The target is aspartate kinase from Alphaproteobacteria.

Target sequence: MMKQNKPVRERRAMLAGMKPAPCTGSYVFCSTTDQEVIVAARERALAVFHEQEGVSFVLAKDVAVELGFDASMPMSRIVLGVYSALDGVGLTAGVATALAELGIPCNMIAAYHHDNVFIPEEMKELALSVLEALQYASSSIDGAE

Starting antibody Fv: VH: QVQLQESGPGLVKPSETLSLTCTVSGFTDDLSLDHWVRQAPGKGLEWLGVIFDGGDTHYNTPFTSRLTISVDTSKNQFSLKLSSVTAADTAVYYCARRDILAMSHWGQGTLVTVSS VL: EIVLTQSPDFQSVTPKEKVTITCRASQSVRNSLHWYQQKPDQSPKLLIKHAIILESGIPSRFSGSGSGTDFTLTINSLEAEDAATYYCQQLYSNQPTFGQGTKLEIK

A model of the two together, with the target as the first chain:
């Protein structure tokens, strides 16, 4: 029941301090090989990944529509307030597992400072509530801030 | 699948300490929370307290001076002690496990009668 | 303390009818509102978690709706085995509370 080795304690502390913060607006995950679109998108994108199949972007929905991308699956962004150390253990797994067990699709971008959780726009409030419950389950009530 | 089972004496004298144990079996992840809930005969459900995976506890406010919840990880057990009992403490006592969202697993309950 | 008030306290219902039970919270609990069924001499059984999510193994005639302060448990086409007491519960605050219960009885 109380099995606390270093990875478990590190995960629990990060989950307890995650402080999920919902962002306004919607985002679209998209990809292209079209060089004109890539040039137009890269300075406007929240995230850029270079892949073998093309260049992938996370764009604000209105930008994605302007550039001709399919925007039929808009995502909401929740930023995890805990400082994203690349050596963190279990934060991503805890978040992804909790959402998956409830059938909430998610995509995570673990940036240098903070992790970002992207979920279907219509599930934003449910996802936020799940993350808040996970934070609570990982913390001490009297000591949590 | 997770299973919980309460055990302990069914009769406790007034002013003494009610002591119960919940044995947990089955695999669970580390992030579950374990609770005690009671139900006086013919009445509704009353939350008593919780023990967190790290060992910290939190109690329902009127019970803070009388209630202790503790854990024995070597036996996969957590325990309830309620001191200075009166007839008002006669109830069925349940242990329950909260997953991330809700109390998804409950013991079968054990009746504790406080009587001389 | 967050008080949950259920309505009605008691209802006598006919099989195959639609039954609606409400739970009103004294302040917002967002979606952290859960529904349990308790049959005589049995432990509570989770039906609906997080206001709207049906627990695995629970018949689809049960559903939940609402958020914030006003919540509803609905039983479509009531079955005889649904005679029980139903409780709402909030787990939003660090002082979890239950509603007072709603007893359903089959005519």
């Amino acid at each position: 029941m109380m099995k606390q080795n270093k990875p478990v304690r590190e995960r629990r502390a990060m989950l307890a301090g995650m402080k999920p913060a919902p962002c306004t607006g919607s985002y679209v995950f998209c990809s292209t090989t079209d060089q004109e679109v890539i040039v137009a998108a890269r300075e406007r994108a929240l995230a850029v990944f270079h892949e073998q199949e093309g260049v992938s972007f996370v764009l604000a929905k209105d930008v994605a529509v302007e550039l001709g991308f399919d925007a039929s699956m808009p995502m909401s962004r929740i930023v995890l307030g805990v400082y994203s150390a690349l050596d963190g253990v279990g934060l991503t797994a805890g978040v992804a597992t909790a959402l998956a067990e409830l059938g909430i699709p998610c995509n995570m971008i673990a940036a240098y400072h903070h992790d970002n959780v992207f979920i279907p726009e219509e599930m934003k409030e449910l996802a936020l509530s799940v993350l808040e419950a996970l934070q609570y389950a990982s913390s001490s009530i009297d000591g949590a801030e | 699948q997770v299973q919980l089972q309460e055990s302990g004496p069914g009769l406790v004298k007034p002013s003494e300490t009610l002591s119960l144990t919940c044995t947990v079996s089955g695999f669970t992840d580390d992030l579950s929370l374990d609770h005690w809930v009671r139900q006086a005969p013919g009445k509704g459900l009353e939350w008593l307290g919780v023990i967190f995976d790290g060992g910290d506890t939190h109690y329902n406010t009127p019970f803070t001076s009388r209630l202790t919840i503790s854990v024995d990880t070597s036996k996969n057990q957590f325990s309830l002690k309620l001191s200075s009992v009166t007839a008002a403490d006669t109830a069925v006592y349940y242990c329950a496990r909260r997953d991330i969202l809700a109390m998804s697993h409950w013991g079968q309950g054990t009746l504790v009668t406080v009587s001389s | 303390e967050i008080v949950l008030t259920q309505s009605p306290d008691f209802q006598s219902v006919t099989p195959k009818e639609k039954v609606t039970i409400t739970c009103r919270a004294s302040q917002s609990v967002r979606n952290s509102l859960h529904w349990y069924q308790q049959k005589p001499d049995q432990s509570p059984k989770l039906l609906i978690k997080h206001a709207i999510i049906l627990e695995s193994g629970i018949p689809s005639r049960f559903s939940g709706s609402g958020s914030g302060t006003d919540f509803t448990l609905t039983i479509n086409s009531l079955e005889a085995e649904d005679a029980a007491t139903y409780y709402c519960q909030q787990l939003y605050s660090n002082q979890p509370t239950f509603g007072q219960g709603t007893k359903l009885e089959i005519k």

All structures here are computer models, and every effect on binding is predicted from them rather than measured.

The first mutant changes G to T at position H:54, in CDR-H2, and is predicted to be harmless. (H: and L: mark the binder's heavy and light chains, each numbered sequentially; target residues have no prefix.) The glycine only grazes Q4 and R12, whereas threonine rests against R12. Elsewhere H:L31 reaches S138, and a like-charge pairing of H:D29 with E101 gives way to one of H:D56 with D142. These shifts bring no net advantage, so the starting design remains the parent, the best design so far and the basis of the next mutant.

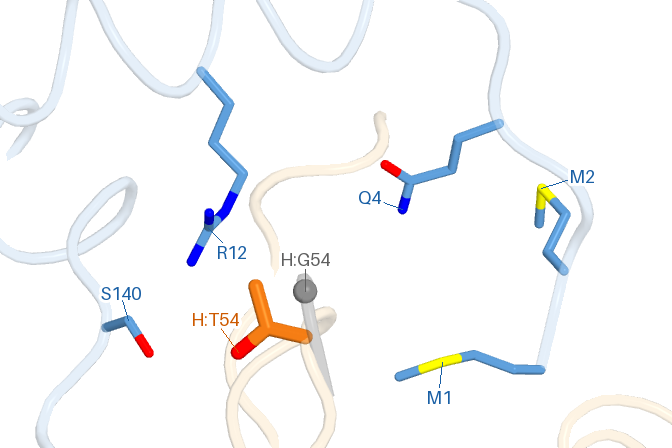
G to T at position H:54, with the old side chain gray, the new one orange and target residues, including Q4, R12 and S140, blue. These views use one predicted model apiece and draw its polar contacts as dashes; the text goes by what most predictions agree on, which may be fewer bonds.

Changing L to Y at position H:33, in CDR-H1, is predicted to be very harmful. The leucine lies against Y136 and A137, near the end of a target helix. The mutant cannot be placed reliably on the target, so its contacts are unknown, but a long aromatic side chain may be too much for a space that suits leucine. The mutation is dropped.

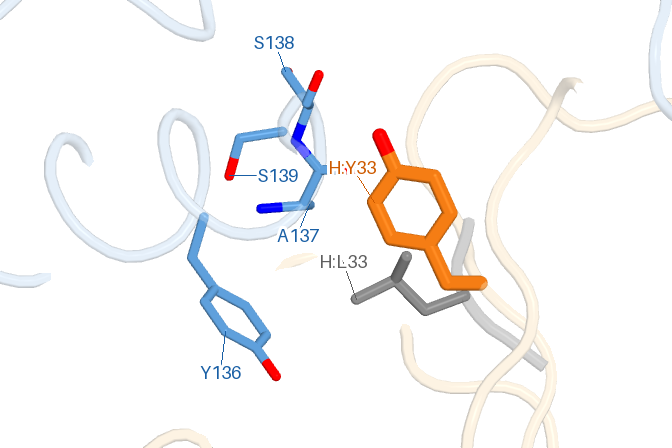
L to Y at position H:33, laid onto the parent's pose beside Y136, A137, S138 and S139.

The next mutant combines H to R at position H:58, in CDR-H2, with I to L at position H:100, in CDR-H3, and the predicted effect is neutral. Arginine touches I141 as histidine did. Leucine keeps the isoleucine's contacts with A133 and L134 and adds A98, suggesting that this nonpolar patch accepts either isomer. The parent is unchanged.

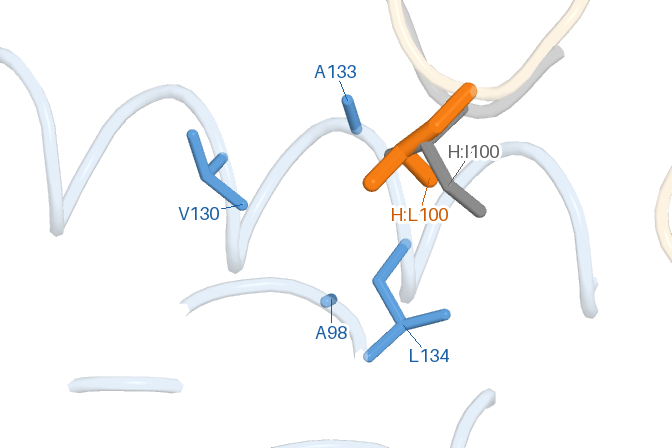
I to L at position H:100, with A98, V130, A133 and L134.

Together, F to Y at position H:52 and T to K at position H:57, both in CDR-H2, are predicted to be very harmful. In the parent, H:F52 sits against Y136, S139 and I141, while H:T57 has no lasting contact. The mutant yields no trustworthy model of the complex. A hydroxyl could crowd the ring's site, or the lysine could disturb the loop, but the effects cannot be separated. Neither mutation is kept.

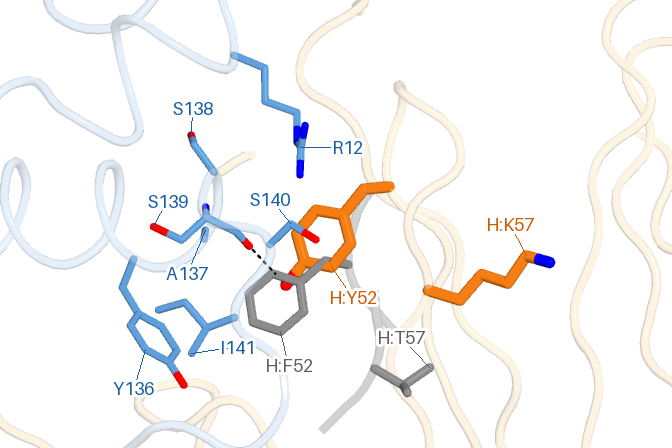
F to Y at position H:52 and T to K at position H:57, with R12 and the stretch from Y136 to I141.

Pairing L to I at position H:33 with D to H at position H:56, in CDR-H2, is predicted to be harmful. The original leucine meets Y136 and A137, and the aspartate meets S140; where their replacements lie is uncertain. Both mutants that replace H:L33 fare badly, which hints that leucine's shape matters, although the histidine may contribute here. The parent stands.

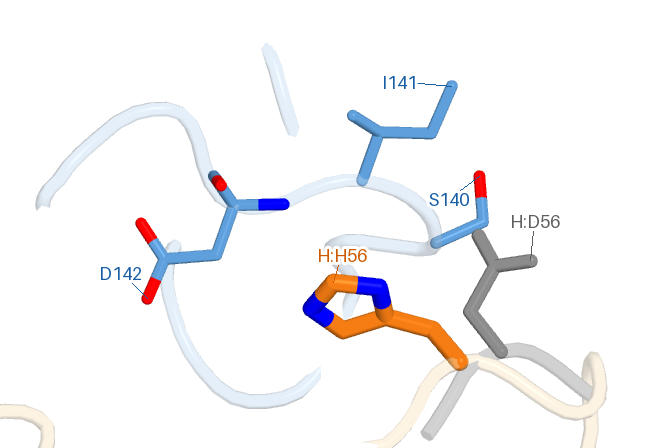
D to H at position H:56, near S140, I141 and D142.

In CDR-L1, N to M at position L:31 is predicted to be helpful. Asparagine only brushes E125 and S129, whereas methionine settles against E125 and L126, and neighboring L:R30 now lies along its salt-bridge partner E132. A longer, flexible, nonpolar side chain probably covers the leucine and the glutamate's carbon stem better than a short amide can. This mutant becomes the parent.

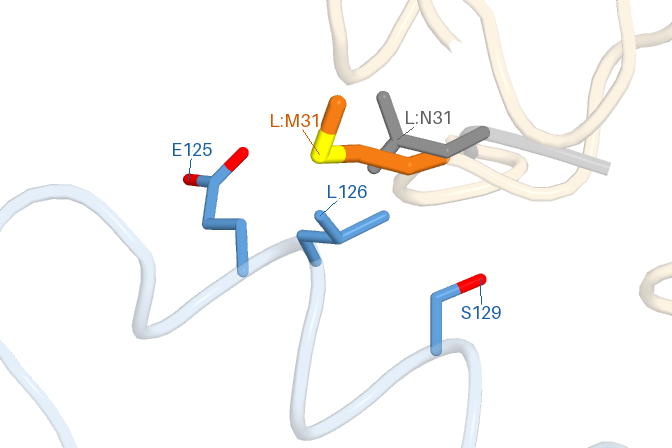
N to M at position L:31, with E125, L126 and S129.

Mutating L to F at position H:101, in CDR-H3, is predicted to be very helpful. Leucine touches the target's L102 and V130, while phenylalanine spreads across A98, E101 and L102. The framework residue L:K49 and L:H50 of CDR-L2 also come into contact with L102. The broad ring seems to cover this helix face more fully, with both chains now closing around the same target leucine. The mutation is carried forward.

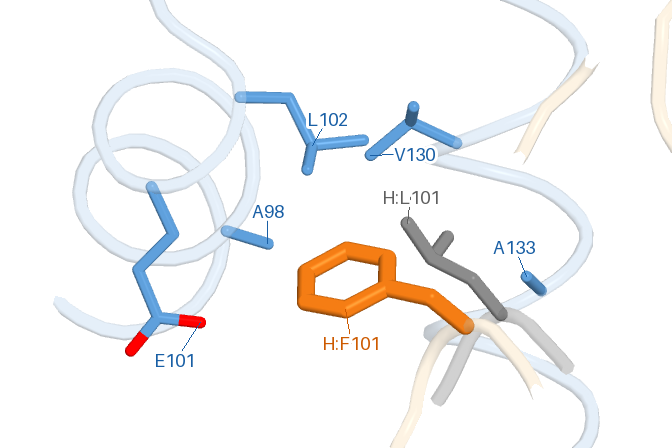
L to F at position H:101, with A98, E101, L102 and V130.

Exchanging S to Y at position H:32, in CDR-H1, is predicted to be harmless. Serine has no consistent partner on the target, and tyrosine makes only a glancing approach to M2. A backbone hydrogen bond between H:D30 and R12 disappears. The side chain appears to lie outside the main interface, and the parent keeps serine.

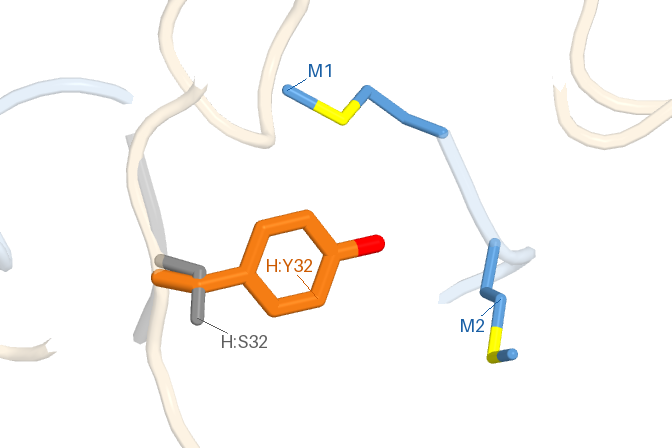
S to Y at position H:32, with the target's M1 and M2.

The prediction for H to I at position H:58 is neutral. In the current parent the histidine no longer touches the target steadily, and isoleucine makes a nonpolar contact with I141. That residue lies in the target's C-terminal tail, where flexibility may limit what a contact is worth. The mutation is not retained.

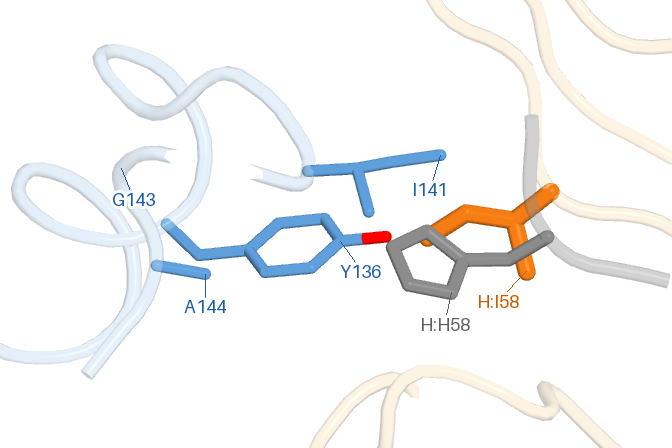
H to I at position H:58, with Y136, I141, G143 and A144.

In CDR-L2, I to T at position L:53 is predicted to be harmless. Isoleucine spans L102 and L126, while the smaller, more polar threonine reaches only L102. The loss may matter little because other light-chain residues, including L:M31, also cover L126. Isoleucine stays in the parent.

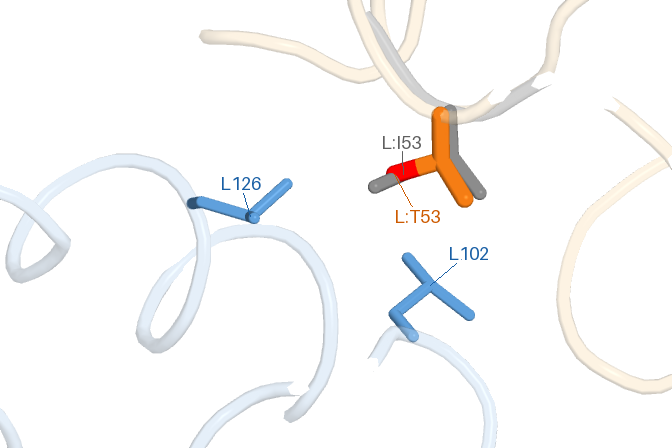
I to T at position L:53, with L102 and L126.

A mutant carrying both S to Y at position H:32 and F to Y at position H:101 is predicted to be helpful. H:Y101 keeps its ring against L102 and trades the phenylalanine's packing with A98 and E101 for a hydrogen bond to the A98 backbone. H:Y32 finds no stable contact, H:D30 loses its backbone hydrogen bond to R12, and H:I100 leaves A133. Because the H:32 mutation alone is neutral in the same parent, the new hydroxyl at H:101 is the likelier source of the gain. Both mutations pass into the new parent.

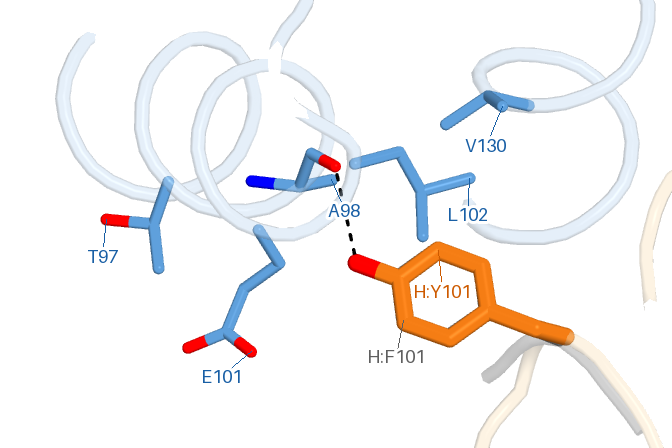
F to Y at position H:101, with T97, A98, E101 and L102.

Changing G to N at position H:54 is predicted to make no appreciable difference. Glycine scarcely reaches S140, whereas asparagine lies against it and hydrogen-bonds to its side chain and backbone. Such bonds on an exposed loop may do little more than replace bonds to water. As with threonine here, added contact brings no advantage, and glycine remains.

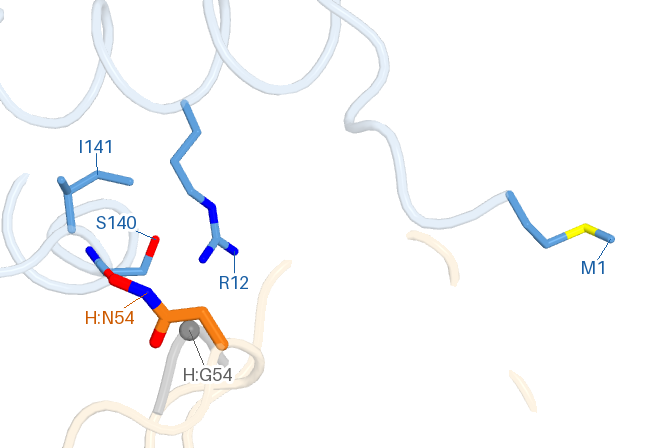
G to N at position H:54, with R12, S140 and I141.

The combination of F to H at position H:52 and I to L at position H:100 is predicted to be harmful. Histidine holds on to Y136 but loses the phenylalanine's contacts with S139 and S140. Leucine keeps L134 and exchanges A137 for A98 and A133. Elsewhere L:H50 leaves L102, while H:D56 gains I141 and H:Y101 hydrogen-bonds to E101. Since leucine at H:100 is tolerated in an earlier pairing, suspicion falls on the smaller, more polar ring at H:52, though neither mutation is tested alone. Both are discarded.

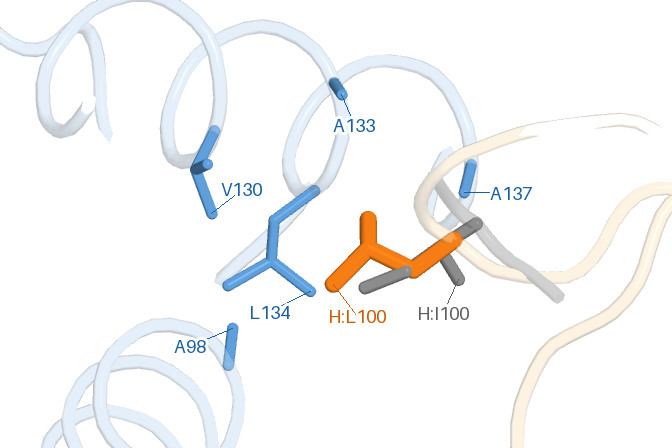
I to L at position H:100, with A98, A133, L134 and A137.

Mutating Y to L at position H:101 restores the starting residue and is predicted to be very harmful. Leucine again touches L102 and V130, but its side chain cannot hydrogen-bond to A98. L:K49 and L:H50 withdraw from L102, and L:R30 loses a salt bridge to E125. New contacts of H:I100 with A133 and L:S67 with E125 do not compensate. This supports the idea that an aromatic ring here also helps seat the light chain, and tyrosine is kept.

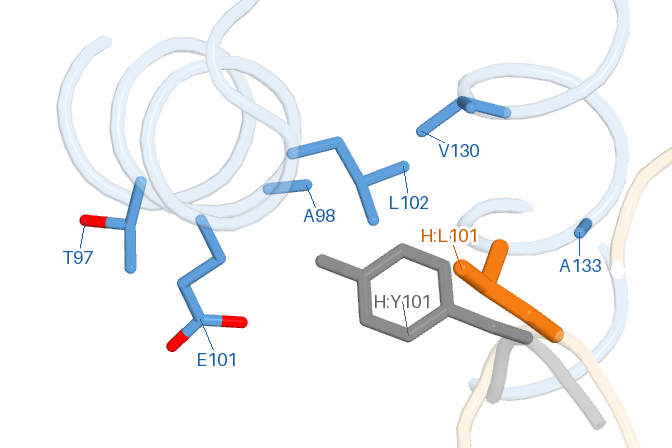
Y to L at position H:101, with A98, E101, L102 and V130.

The mutation H to Y at position L:50 is predicted to be harmless. Either ring lies across L102, L126, S129 and V130, but tyrosine lacks the histidine's hydrogen bond to S129. A backbone hydrogen bond to S129 moves from L:S32 to L:M31, H:Y101 bonds to E101, and L:N94 reaches Y136. Coverage by a ring may matter more here than any one polar bond. The parent retains histidine.

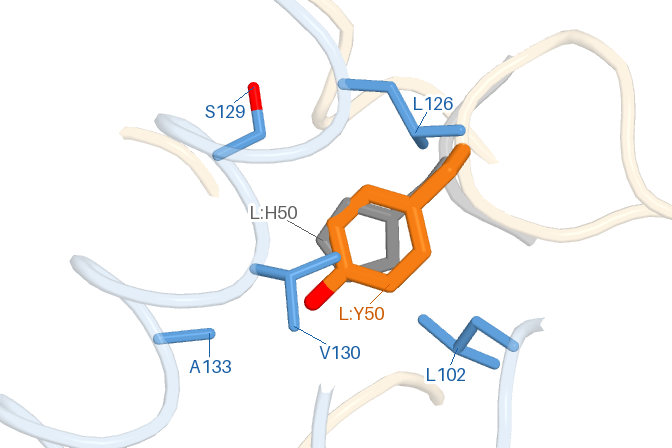
H to Y at position L:50, with L102, L126, S129 and V130.

A neutral outcome is predicted for D to N at position H:56. Both side chains merely skim S140, so the negative charge seems unimportant at this edge of the interface. H:Y101 gains a hydrogen bond to E101 without evident benefit, and the parent is unchanged.

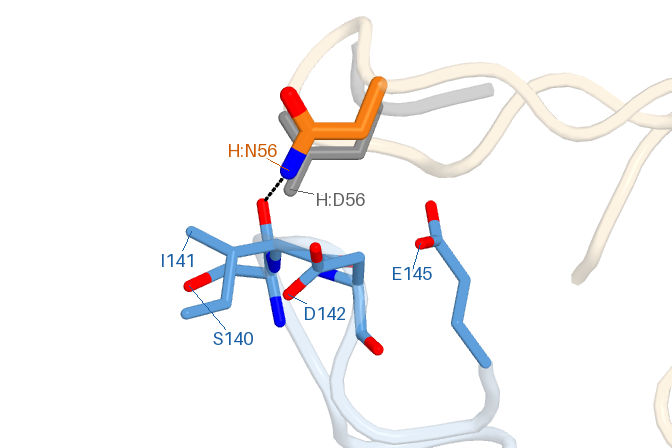
D to N at position H:56, with S140, I141, D142 and E145.

In CDR-H1, L to I at position H:31 is predicted to be harmless. Leucine touches R12 and S138, while isoleucine touches A137 and S138. L:N94 gains Y136, and L:R30 loses its salt bridge to E125. The exchanges appear to balance, and the mutation is not adopted.

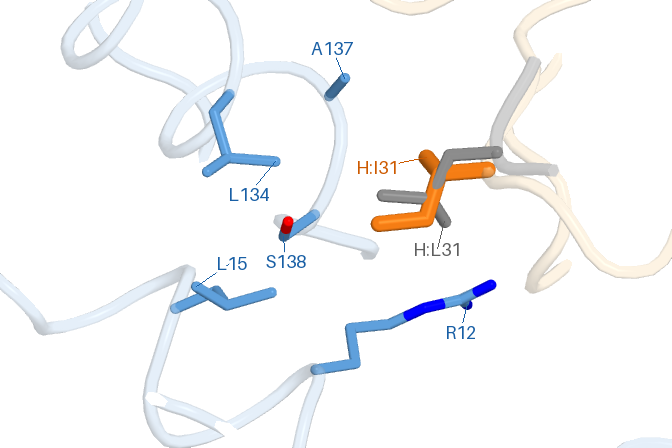
L to I at position H:31, with R12, A137 and S138.

The best design in the series is therefore the parent carrying N to M at position L:31, S to Y at position H:32 and L to Y at position H:101. Its interface is modelled with confidence, and it is predicted to bind far better than the starting design.

Final sequence: VH: QVQLQESGPGLVKPSETLSLTCTVSGFTDDLYLDHWVRQAPGKGLEWLGVIFDGGDTHYNTPFTSRLTISVDTSKNQFSLKLSSVTAADTAVYYCARRDIYAMSHWGQGTLVTVSS VL: EIVLTQSPDFQSVTPKEKVTITCRASQSVRMSLHWYQQKPDQSPKLLIKHAIILESGIPSRFSGSGSGTDFTLTINSLEAEDAATYYCQQLYSNQPTFGQGTKLEIK

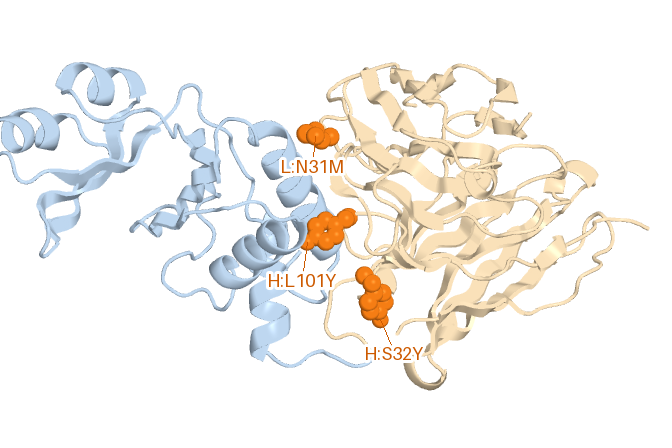
The whole final complex, with the target pale blue, the binder pale orange and the side chains that differ from the start as orange spheres.

The predictions favor a binder that covers the target's helical surface from A98 to L102 and from E125 to S138. The clearest preference is for an aromatic residue at H:101, against L102. Tyrosine, which also hydrogen-bonds to the A98 backbone, appears best among those tried. Methionine is preferred to asparagine at L:31, over E125 and L126. Around these positions, L:K49 and a histidine or tyrosine at L:50 help enclose L102, L:53 accepts isoleucine or threonine, and an aliphatic residue at H:100 covers L134. Near Y136, the favored arrangement keeps leucine at H:33 and phenylalanine at H:52, alongside H:R98. Salt bridges from L:R30 to E125 and E132, and from H:D53 to R12, flank the modelled interface, though their worth is untested.

The predictions argue against leucine at H:101 and tyrosine at H:33. They also counsel caution with isoleucine at H:33 and with tyrosine or histidine at H:52, although that evidence comes only from double mutants. Extra contacts from H:54 or H:58 to R12 or the target's tail offer little. What they favor is close, well-shaped packing on the helices, supported by a hydrogen bond within that packed surface.